A glutamate on one of the target's helices stood out at this site, accepting hydrogen bonds from both a helix and a strand of the starting binder. Around it lay a phenylalanine-rich patch, a strand edge and acidic loops. The target was a bacterial sensory transduction regulator from Corynebacterium durum, and the binder was a 77-residue minibinder.

Target sequence: MKGDTMALPAVTTQRIEAVLKDEELEYGVDDDNEVFASFVNANFFYRIVEDIELLFIYGYWRAETADSDLVARLREFIKDKNSDIYLPKLTMVFLDDGLLRVGYEYSAPVGGGLTDEQLHNTIIAVFGTTFSVLEELEQAFPELVTWDVEEGED

Starting binder sequence: PSFKEIYEALLKRLDGNEKAARSAAKNIKQALKNPKVNLYAYLGGFFVIISPKQAKELRELSDDPDAQIDFVVSLIR

Computed backbone of the complex, before any changes:
């Protein structure tokens, strides 16, 4: 019994939903069977890339800008953070209309499966590390945080 | 409660860490505005997620910032 070498269960959309449901998060599943979760300042998408056995978790910070000075500052922020942190990988995402959003990505090889605890810890670590970066981003670019509460509000 | 009331209560619990108290106060204040999506908050290095359902529970508590902060702390896993 001990020293069990049985294969671990495959990561599936259903198991990702179970983690989010256990955390009592609001989430959805789109028409392509991809799980997503929305936050006030960010979103997350969960993709299983079967041919390379990868769990790919990604999303975008809510702010958008086409201001050339802000774009340059955001590029420098992304470069510095990507050189300084392990997770997540930050990206620049230009929309069709030329607006920039900051993206974040996490890739986990899941060939051979994960335990429920491993999957849960992976998903929670993505939230924690991403929001830590978004806290810094919002502090550095308060002018882009259009959803912020006013400190003098009642 | 006002932002100031929540901030001052958090500042006390976070041993004067103004940056952390301000961030957490903003997140709690966002939860009080009846969001339709999830929120997060950091409380002294602990990360919590606040769903719309939990934000509703928070808004239904007394108008006491300490009670509201205690509720958010109870969400730490």
């Amino acid at each position: 019994m001990k020293g069990d070498t049985m294969a671990l269960p495959a990561v599936t959309t259903q198991r990702i939903e179970a983690v989010l449901k256990d955390e009592e998060l609001e989430y959805g599943v789109d028409d392509d069977n991809e799980v997503f979760a929305s936050f006030v300042n960010a979103n997350f998408f969960y993709r299983i890339v079967e041919d390379i056995e990868l769990l790919f978790i990604y999303g975008y910070w809510r702010a958008e800008t086409a201001d050339s000075d802000l774009v340059a500052r955001l590029r420098e922020f992304i470069k510095d953070k990507n050189s300084d942190i392990y997770l997540p990988k930050l990206t620049m995402v230009f929309l069709d209309d030329g607006l920039l959003r900051v993206g974040y990505e996490y890739s986990a090889p899941v060939g051979g499966g994960l335990t429920d605890e491993q999957l849960h810890n992976t998903i929670i670590a993505v939230f924690g590390t991403t929001f830590s970066v978004l806290e810094e981003l919002e502090q550095a670019f308060p002018e882009l945080v259009t959803w912020d509460v006013e400190e003098g509000e009642d | 409660p006002s932002f100031k009331e929540i901030y001052e209560a958090l500042l006390k619990r976070l041993d004067g860490n103004e940056k952390a108290a301000r961030s957490a106060a903003k997140n709690i204040k966002q939860a009080l505005k009846n969001p339709k999506v999830n929120l997060y908050a950091y409380l002294g290095g602990f990360f919590v997620i606040i769903s719309p359902k939990q934000a509703k529970e928070l808004r239904e508590l007394s108008d006491d910032p300490d009670a509201q902060i205690d509720f958010v702390v109870s969400l730490i896993r």

All structures and effects on binding described here came from calculation, not experiment. Each design made two replacements in the best binder so far, called the reference.

## Design 1: two arginines

Replacing Arg22 to Glu and Arg77 to Ala was predicted to be very harmful. The arginines had formed salt bridges with the target's Glu151 and Glu23, respectively, and the new binder could not be placed reliably. Reversing one charge and removing another probably suited this acidic surface poorly.

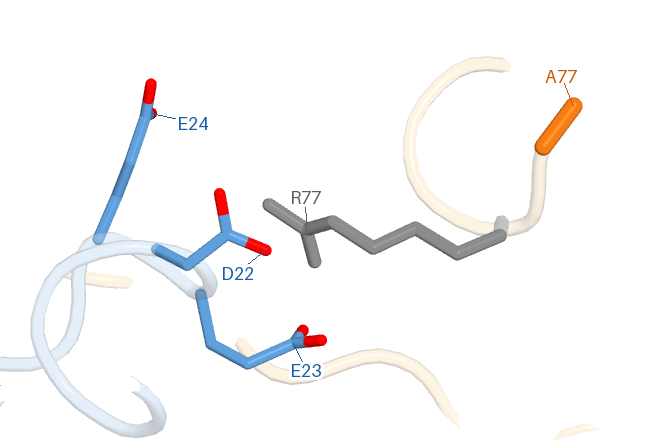
Arg77 to Ala, overlaid on the reference pose, with the old side chain in gray, the new in orange and target Asp22, Glu23 and Glu24 in blue. Dashes in these pictures mark polar contacts in a single prediction; the text follows the consensus of the predictions, so the two can differ.

## Design 2: positions 29 and 42

The calculation disfavored Lys29 to Asn with Tyr42 to Trp. Tyr42 had hydrogen-bonded to the target backbone at Gly128 and Ser132 and rested against Phe131, Ser132 and Glu135. Tryptophan, larger and without a hydroxyl, kept only the packing against Ser132. Position 29 lost its contact with target Val149, and binder Phe3 and Arg22 let go of target Glu151.

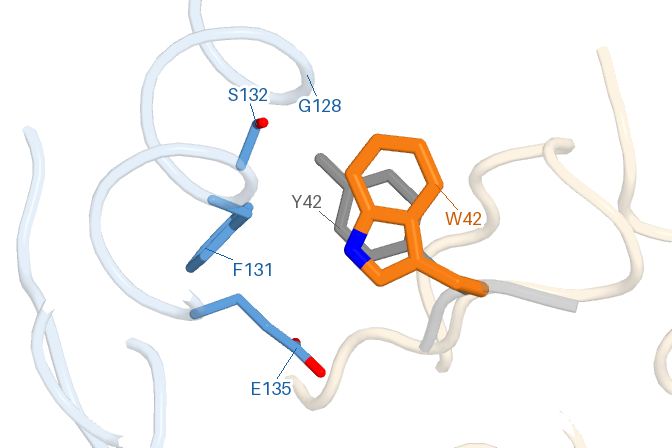
Tyr42 to Trp, beside target Gly128, Phe131, Ser132 and Glu135.

## Design 3: two aromatic rings

Phe3 to Tyr with Tyr40 to Phe was expected to hurt badly. Phe3 had touched target Glu151, while Tyr40 had lain against target Phe131 and Glu135 and hydrogen-bonded to the latter. No dependable model of the complex emerged. Losing the Tyr40 hydroxyl was a plausible cause, but so was adding one at position 3.

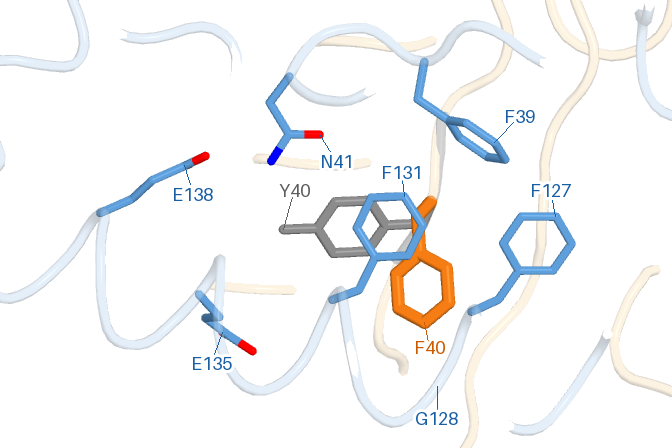
Tyr40 to Phe, with target residues including Phe131 and Glu135.

## Design 4: two helix lysines

Lys26 to Arg with Lys29 to Met was computed to be favorable, and this design replaced the starting binder as the reference. Lys26 had formed salt bridges with target Asp148 and Glu151. Arginine kept both and added Glu135 and Glu138, as its broad guanidinium group can engage several carboxylates. Met29 made no lasting target contact.

Elsewhere, binder Asn27 gained a hydrogen bond to target Glu135 and binder Lys53 a salt bridge to target Glu24, while binder Lys19 and Val37 lost some contacts. Neither replacement could be credited alone.

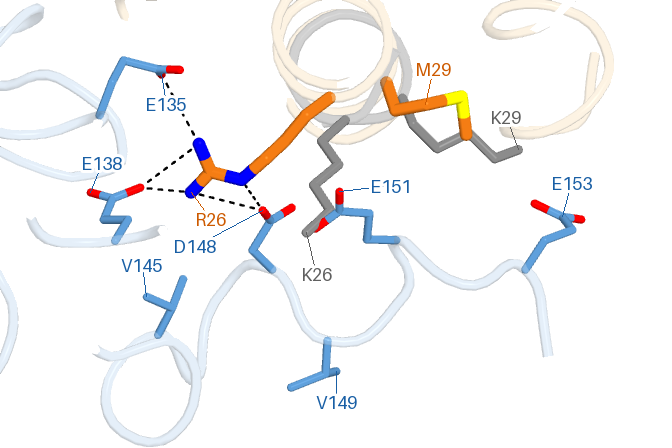
Lys26 to Arg and Lys29 to Met, near target Glu135, Glu138, Asp148, Val149 and Glu151.

## Design 5: the third helix

Lys53 to Arg with Gln54 to Phe was strongly disfavored by the calculation. Lys53 had paired with target Glu24, which Gln54 only grazed, and the new binder found no convincing placement. Since arginine preserved the charge, the hydrophobic ring beside an acidic loop seemed the likelier problem.

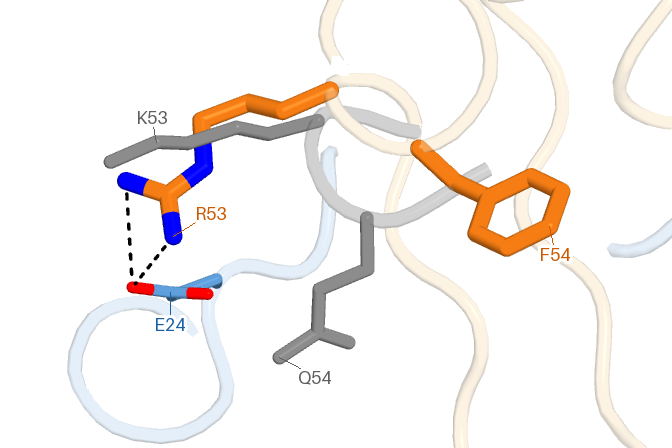
Lys53 to Arg and Gln54 to Phe, beside target Glu24.

## Design 6: positions 47 and 51

Together, Phe47 to Lys and Ser51 to Tyr were predicted to be very harmful. Phe47 had covered the target's Ile124, Phe127, Gly128 and Phe131, and Ser51 had sat against its Glu24. The modelled binding mode became uncertain. A charge on the nonpolar patch, crowding in the loop, or both could have been responsible.

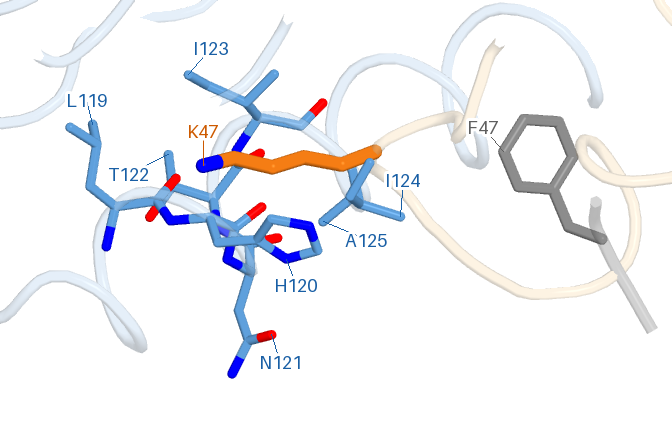
Phe47 to Lys, overlaid on the reference pose, with target residues including His120 and Ile124.

## Design 7: positions 26 and 42

Arg26 to Lys with Tyr42 to Ser was predicted to be harmless but no improvement, so the reference stood. Lysine kept only the salt bridges to target Asp148 and Glu151. Ser42 had no stable target contact, and binder Tyr40 lost hold of target Glu135.

The contacts did not readily explain this tolerance, although new packing of binder Pro35 and Val37 along target residues 38 to 40 may have compensated. Neither Arg26 nor Tyr42 appeared indispensable.

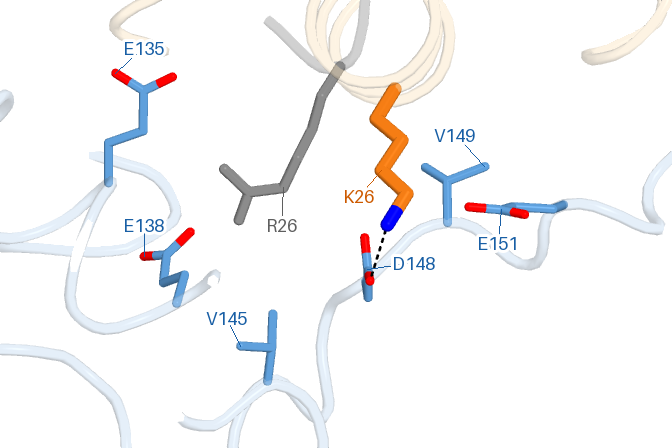
Arg26 to Lys, near target Glu135, Glu138, Asp148 and Glu151.

## Design 8: positions 30 and 34

Gln30 to Arg with Asn34 to Tyr was expected to help, and both replacements were carried forward. Gln30 had touched target Val40 and hydrogen-bonded to target Asp148 and the Trp147 backbone. Arginine instead formed salt bridges with target Glu138 and Asp148.

Where Asn34 had only brushed target Val40, tyrosine packed against it and took over the bond to Trp147. The pair thus seemed to add charge pairing while preserving older contacts, although binder Arg26 gave up target Glu135.

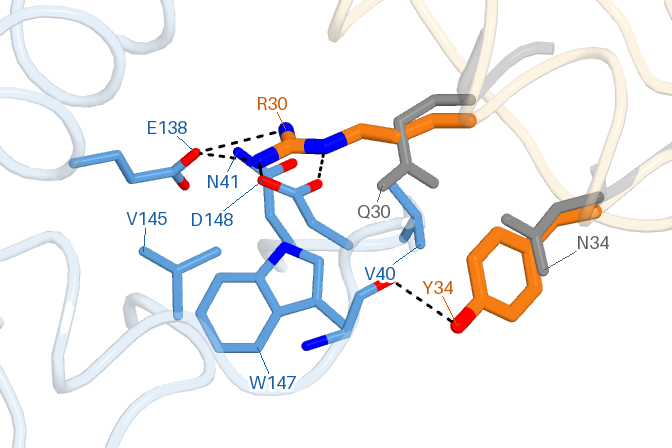
Gln30 to Arg and Asn34 to Tyr, with target Val40, Glu138, Trp147 and Asp148.

## Design 9: aliphatic strand residues

The calculation favored Leu39 to Ala with Ile49 to Leu, making this the new reference. Ile49 had contacted target Leu25 and Phe127, and leucine also reached target Glu23 and Phe39. Ala39 gave up the packing against target Val40 and only skimmed Phe39. Meanwhile, the backbone-to-backbone hydrogen bond of binder Asn38 moved from target Val40 to Ser38. Less bulk at one position and different branching at the other may have let the strands settle better.

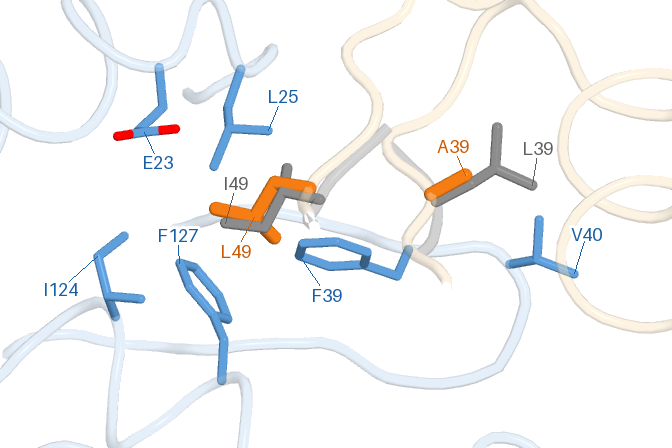
Ile49 to Leu and Leu39 to Ala, among target Glu23, Leu25, Phe39, Val40 and Phe127.

## Design 10: two asparagines

Asn27 to Tyr with Asn38 to Leu was computed to be highly unfavorable. Asn27 had hydrogen-bonded to target Glu135. Asn38 had nestled among target Leu25, Glu26 and Phe39, bonding to the backbone of Glu26 and Ser38. The resulting complex was too uncertain to interpret, but leucine's side chain cannot form hydrogen bonds, which offered one explanation.

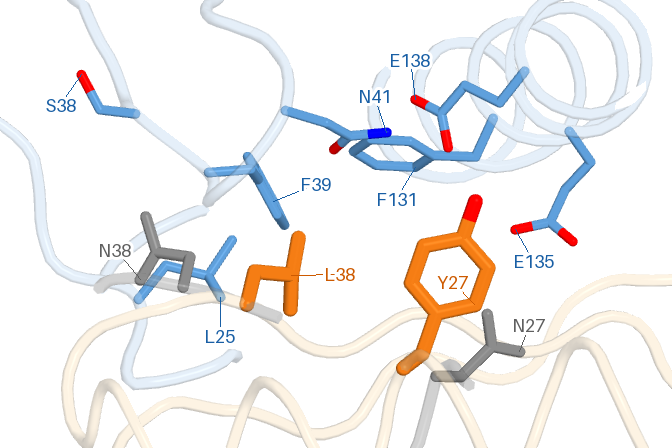
Asn38 to Leu and Asn27 to Tyr, overlaid on the reference pose, near target Leu25, Ser38, Phe39 and Glu135.

## Design 11: positions 38 and 51

The combination of Asn38 to Tyr and Ser51 to Lys was expected to hurt severely. It removed the Asn38 amide and lengthened the side chain next to target Glu24, leaving no trustworthy pose. Lysine could in principle pair with that glutamate, so the bulky ring was a natural suspect, though position 51 might also have needed to stay small.

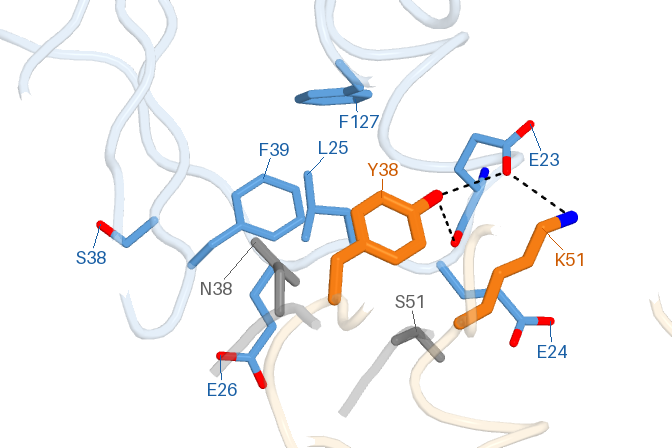
Asn38 to Tyr and Ser51 to Lys, with target Glu24, Leu25, Glu26, Ser38 and Phe39.

## Design 12: aromatic strand residues

The calculation strongly disfavored Tyr40 to Lys with Phe47 to Trp. Lys40 still touched target Phe131 and traded the hydrogen bond to Glu135 for a salt bridge. Trp47 gained target Ile124 but lost Phe131. Binder Tyr42 also lost target Gly128 and Phe131, and binder Asn27 its bond to Glu135. Disturbing these neighbors may have outweighed the new salt bridge and some added packing elsewhere.

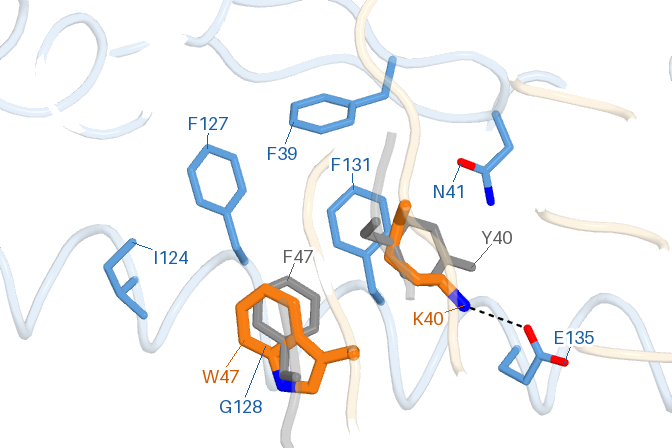
Phe47 to Trp and Tyr40 to Lys, beside target Ile124, Phe127, Phe131 and Glu135.

## Design 13: positions 27 and 46

Asn27 to Gln with Phe46 to Glu was computed to be neutral and was not kept. Glutamine preserved the hydrogen bond to target Glu135 and added packing there, while position 46 had no persistent target contact before or after. Binder Pro52 gained target Glu26, but binder Ser23 and Arg26 lost target Glu135 and Glu138, respectively, so the changes apparently balanced.

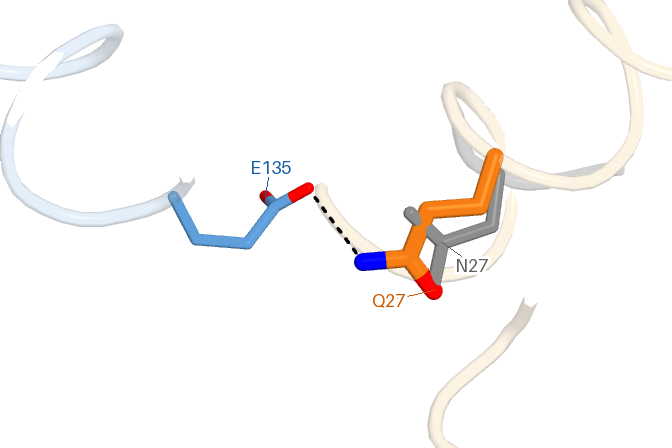
Asn27 to Gln, beside target Glu135.

## Design 14: positions 27 and 43

Pairing Asn27 to Gln with Leu43 to Ile was expected neither to help nor to hurt, and the reference remained. Gln27 again bonded to target Glu135, and neither residue at position 43 engaged the target steadily. The same surrounding contacts shifted as in design 13, suggesting that the shared glutamine caused those shifts.

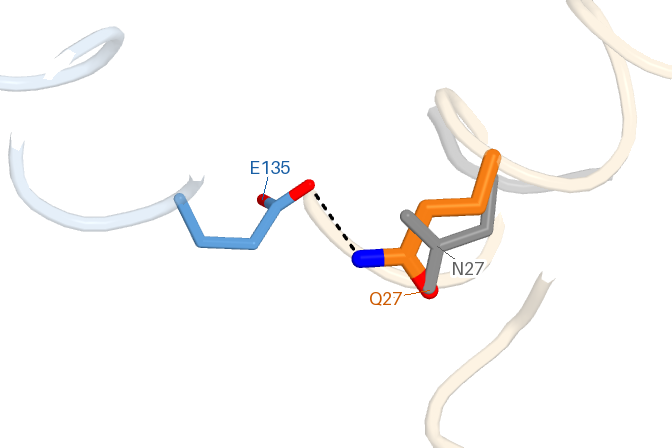
Asn27 to Gln in this design, shown with target Glu135.

## Design 15: positions 3 and 38

Phe3 to His with Asn38 to Lys was predicted to be very harmful. Phe3 had leaned on target Glu151 and Asn38 had bonded to the target backbone, and without them the binder's position was unresolved. All three designs that replaced Asn38 ended this way, implicating that residue, although each carried a second replacement.

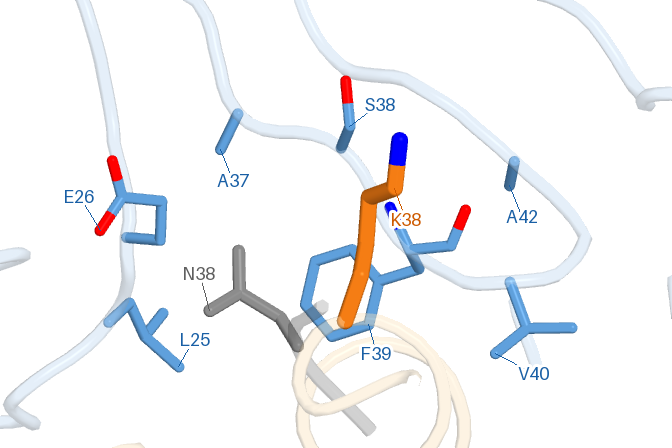
Asn38 to Lys, overlaid on the reference pose, near target Leu25, Glu26, Ser38 and Phe39.

## Design 16: positions 47 and 53

Phe47 to Asn with Lys53 to Arg was predicted to be harmless, with no gain to carry forward. Asn47 gave up the ring's packing against target Phe127 and Phe131 and scarcely reached Gly128, while Arg53 kept the salt bridge to target Glu24. Binder Asn27 and Tyr40 lost target Glu135, perhaps offset by new packing from binder Met29, Arg30 and Tyr34. The ring at position 47 therefore looked dispensable, and the tolerated Arg53 pointed further toward Phe54 as the trouble in design 5.

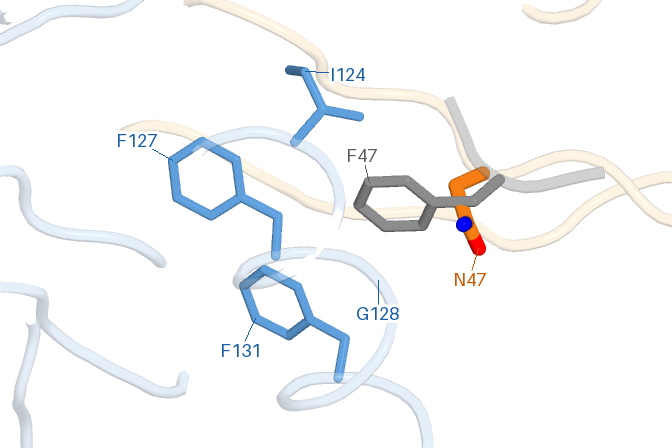
Phe47 to Asn, with target Ile124, Phe127, Gly128 and Phe131.

## What the predictions favored

Design 9 was the best overall, computed to be far more favorable than the start and to have a confidently modelled interface. It carried Lys26 to Arg, Lys29 to Met, Gln30 to Arg, Asn34 to Tyr, Leu39 to Ala and Ile49 to Leu.

Final binder sequence: PSFKEIYEALLKRLDGNEKAARSAARNIMRALKYPKVNAYAYLGGFFVLISPKQAKELRELSDDPDAQIDFVVSLIR

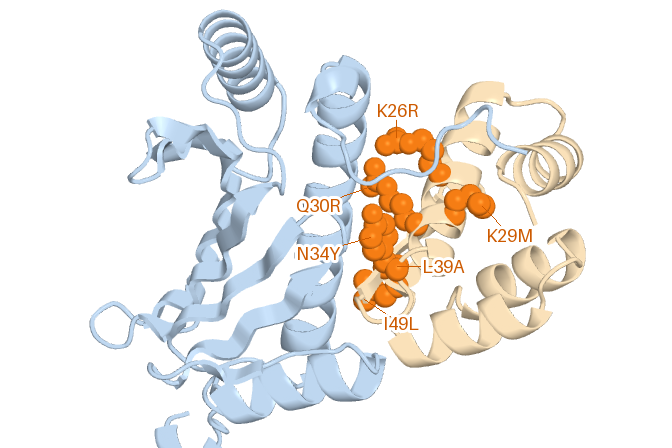
The final complex, with the target in pale blue, the binder in pale orange and side chains that differ from the start as orange spheres.

The predictions favored a binder that met the target's acids with positive charge: arginines at 22, 26 and 30 facing target Glu138, Asp148 and Glu151, and basic residues at 53 and 77 facing target Glu24 and Glu23. Lysine was also tolerated at 26. Hydrogen-bond donors at binder positions 23, 27 and 40 surrounded target Glu135.

Along the target's strand and nonpolar patch, the favored binder had Tyr34 against target Val40 and Trp147, Asn38 bonded to the target backbone, Tyr40 against target Phe131, and a small Ala39 combined with Leu49. Its Tyr42 and Phe47 made many contacts, yet each gave way to a small polar residue in a design with little net predicted cost.

Because replacements came in pairs, the things to avoid remained inferences. The predictions argued most consistently against replacing binder Asn38, and also against removing Arg22 and Arg77 together, altering Phe3 or Tyr40, and placing large side chains at 51 or an aromatic ring at 54.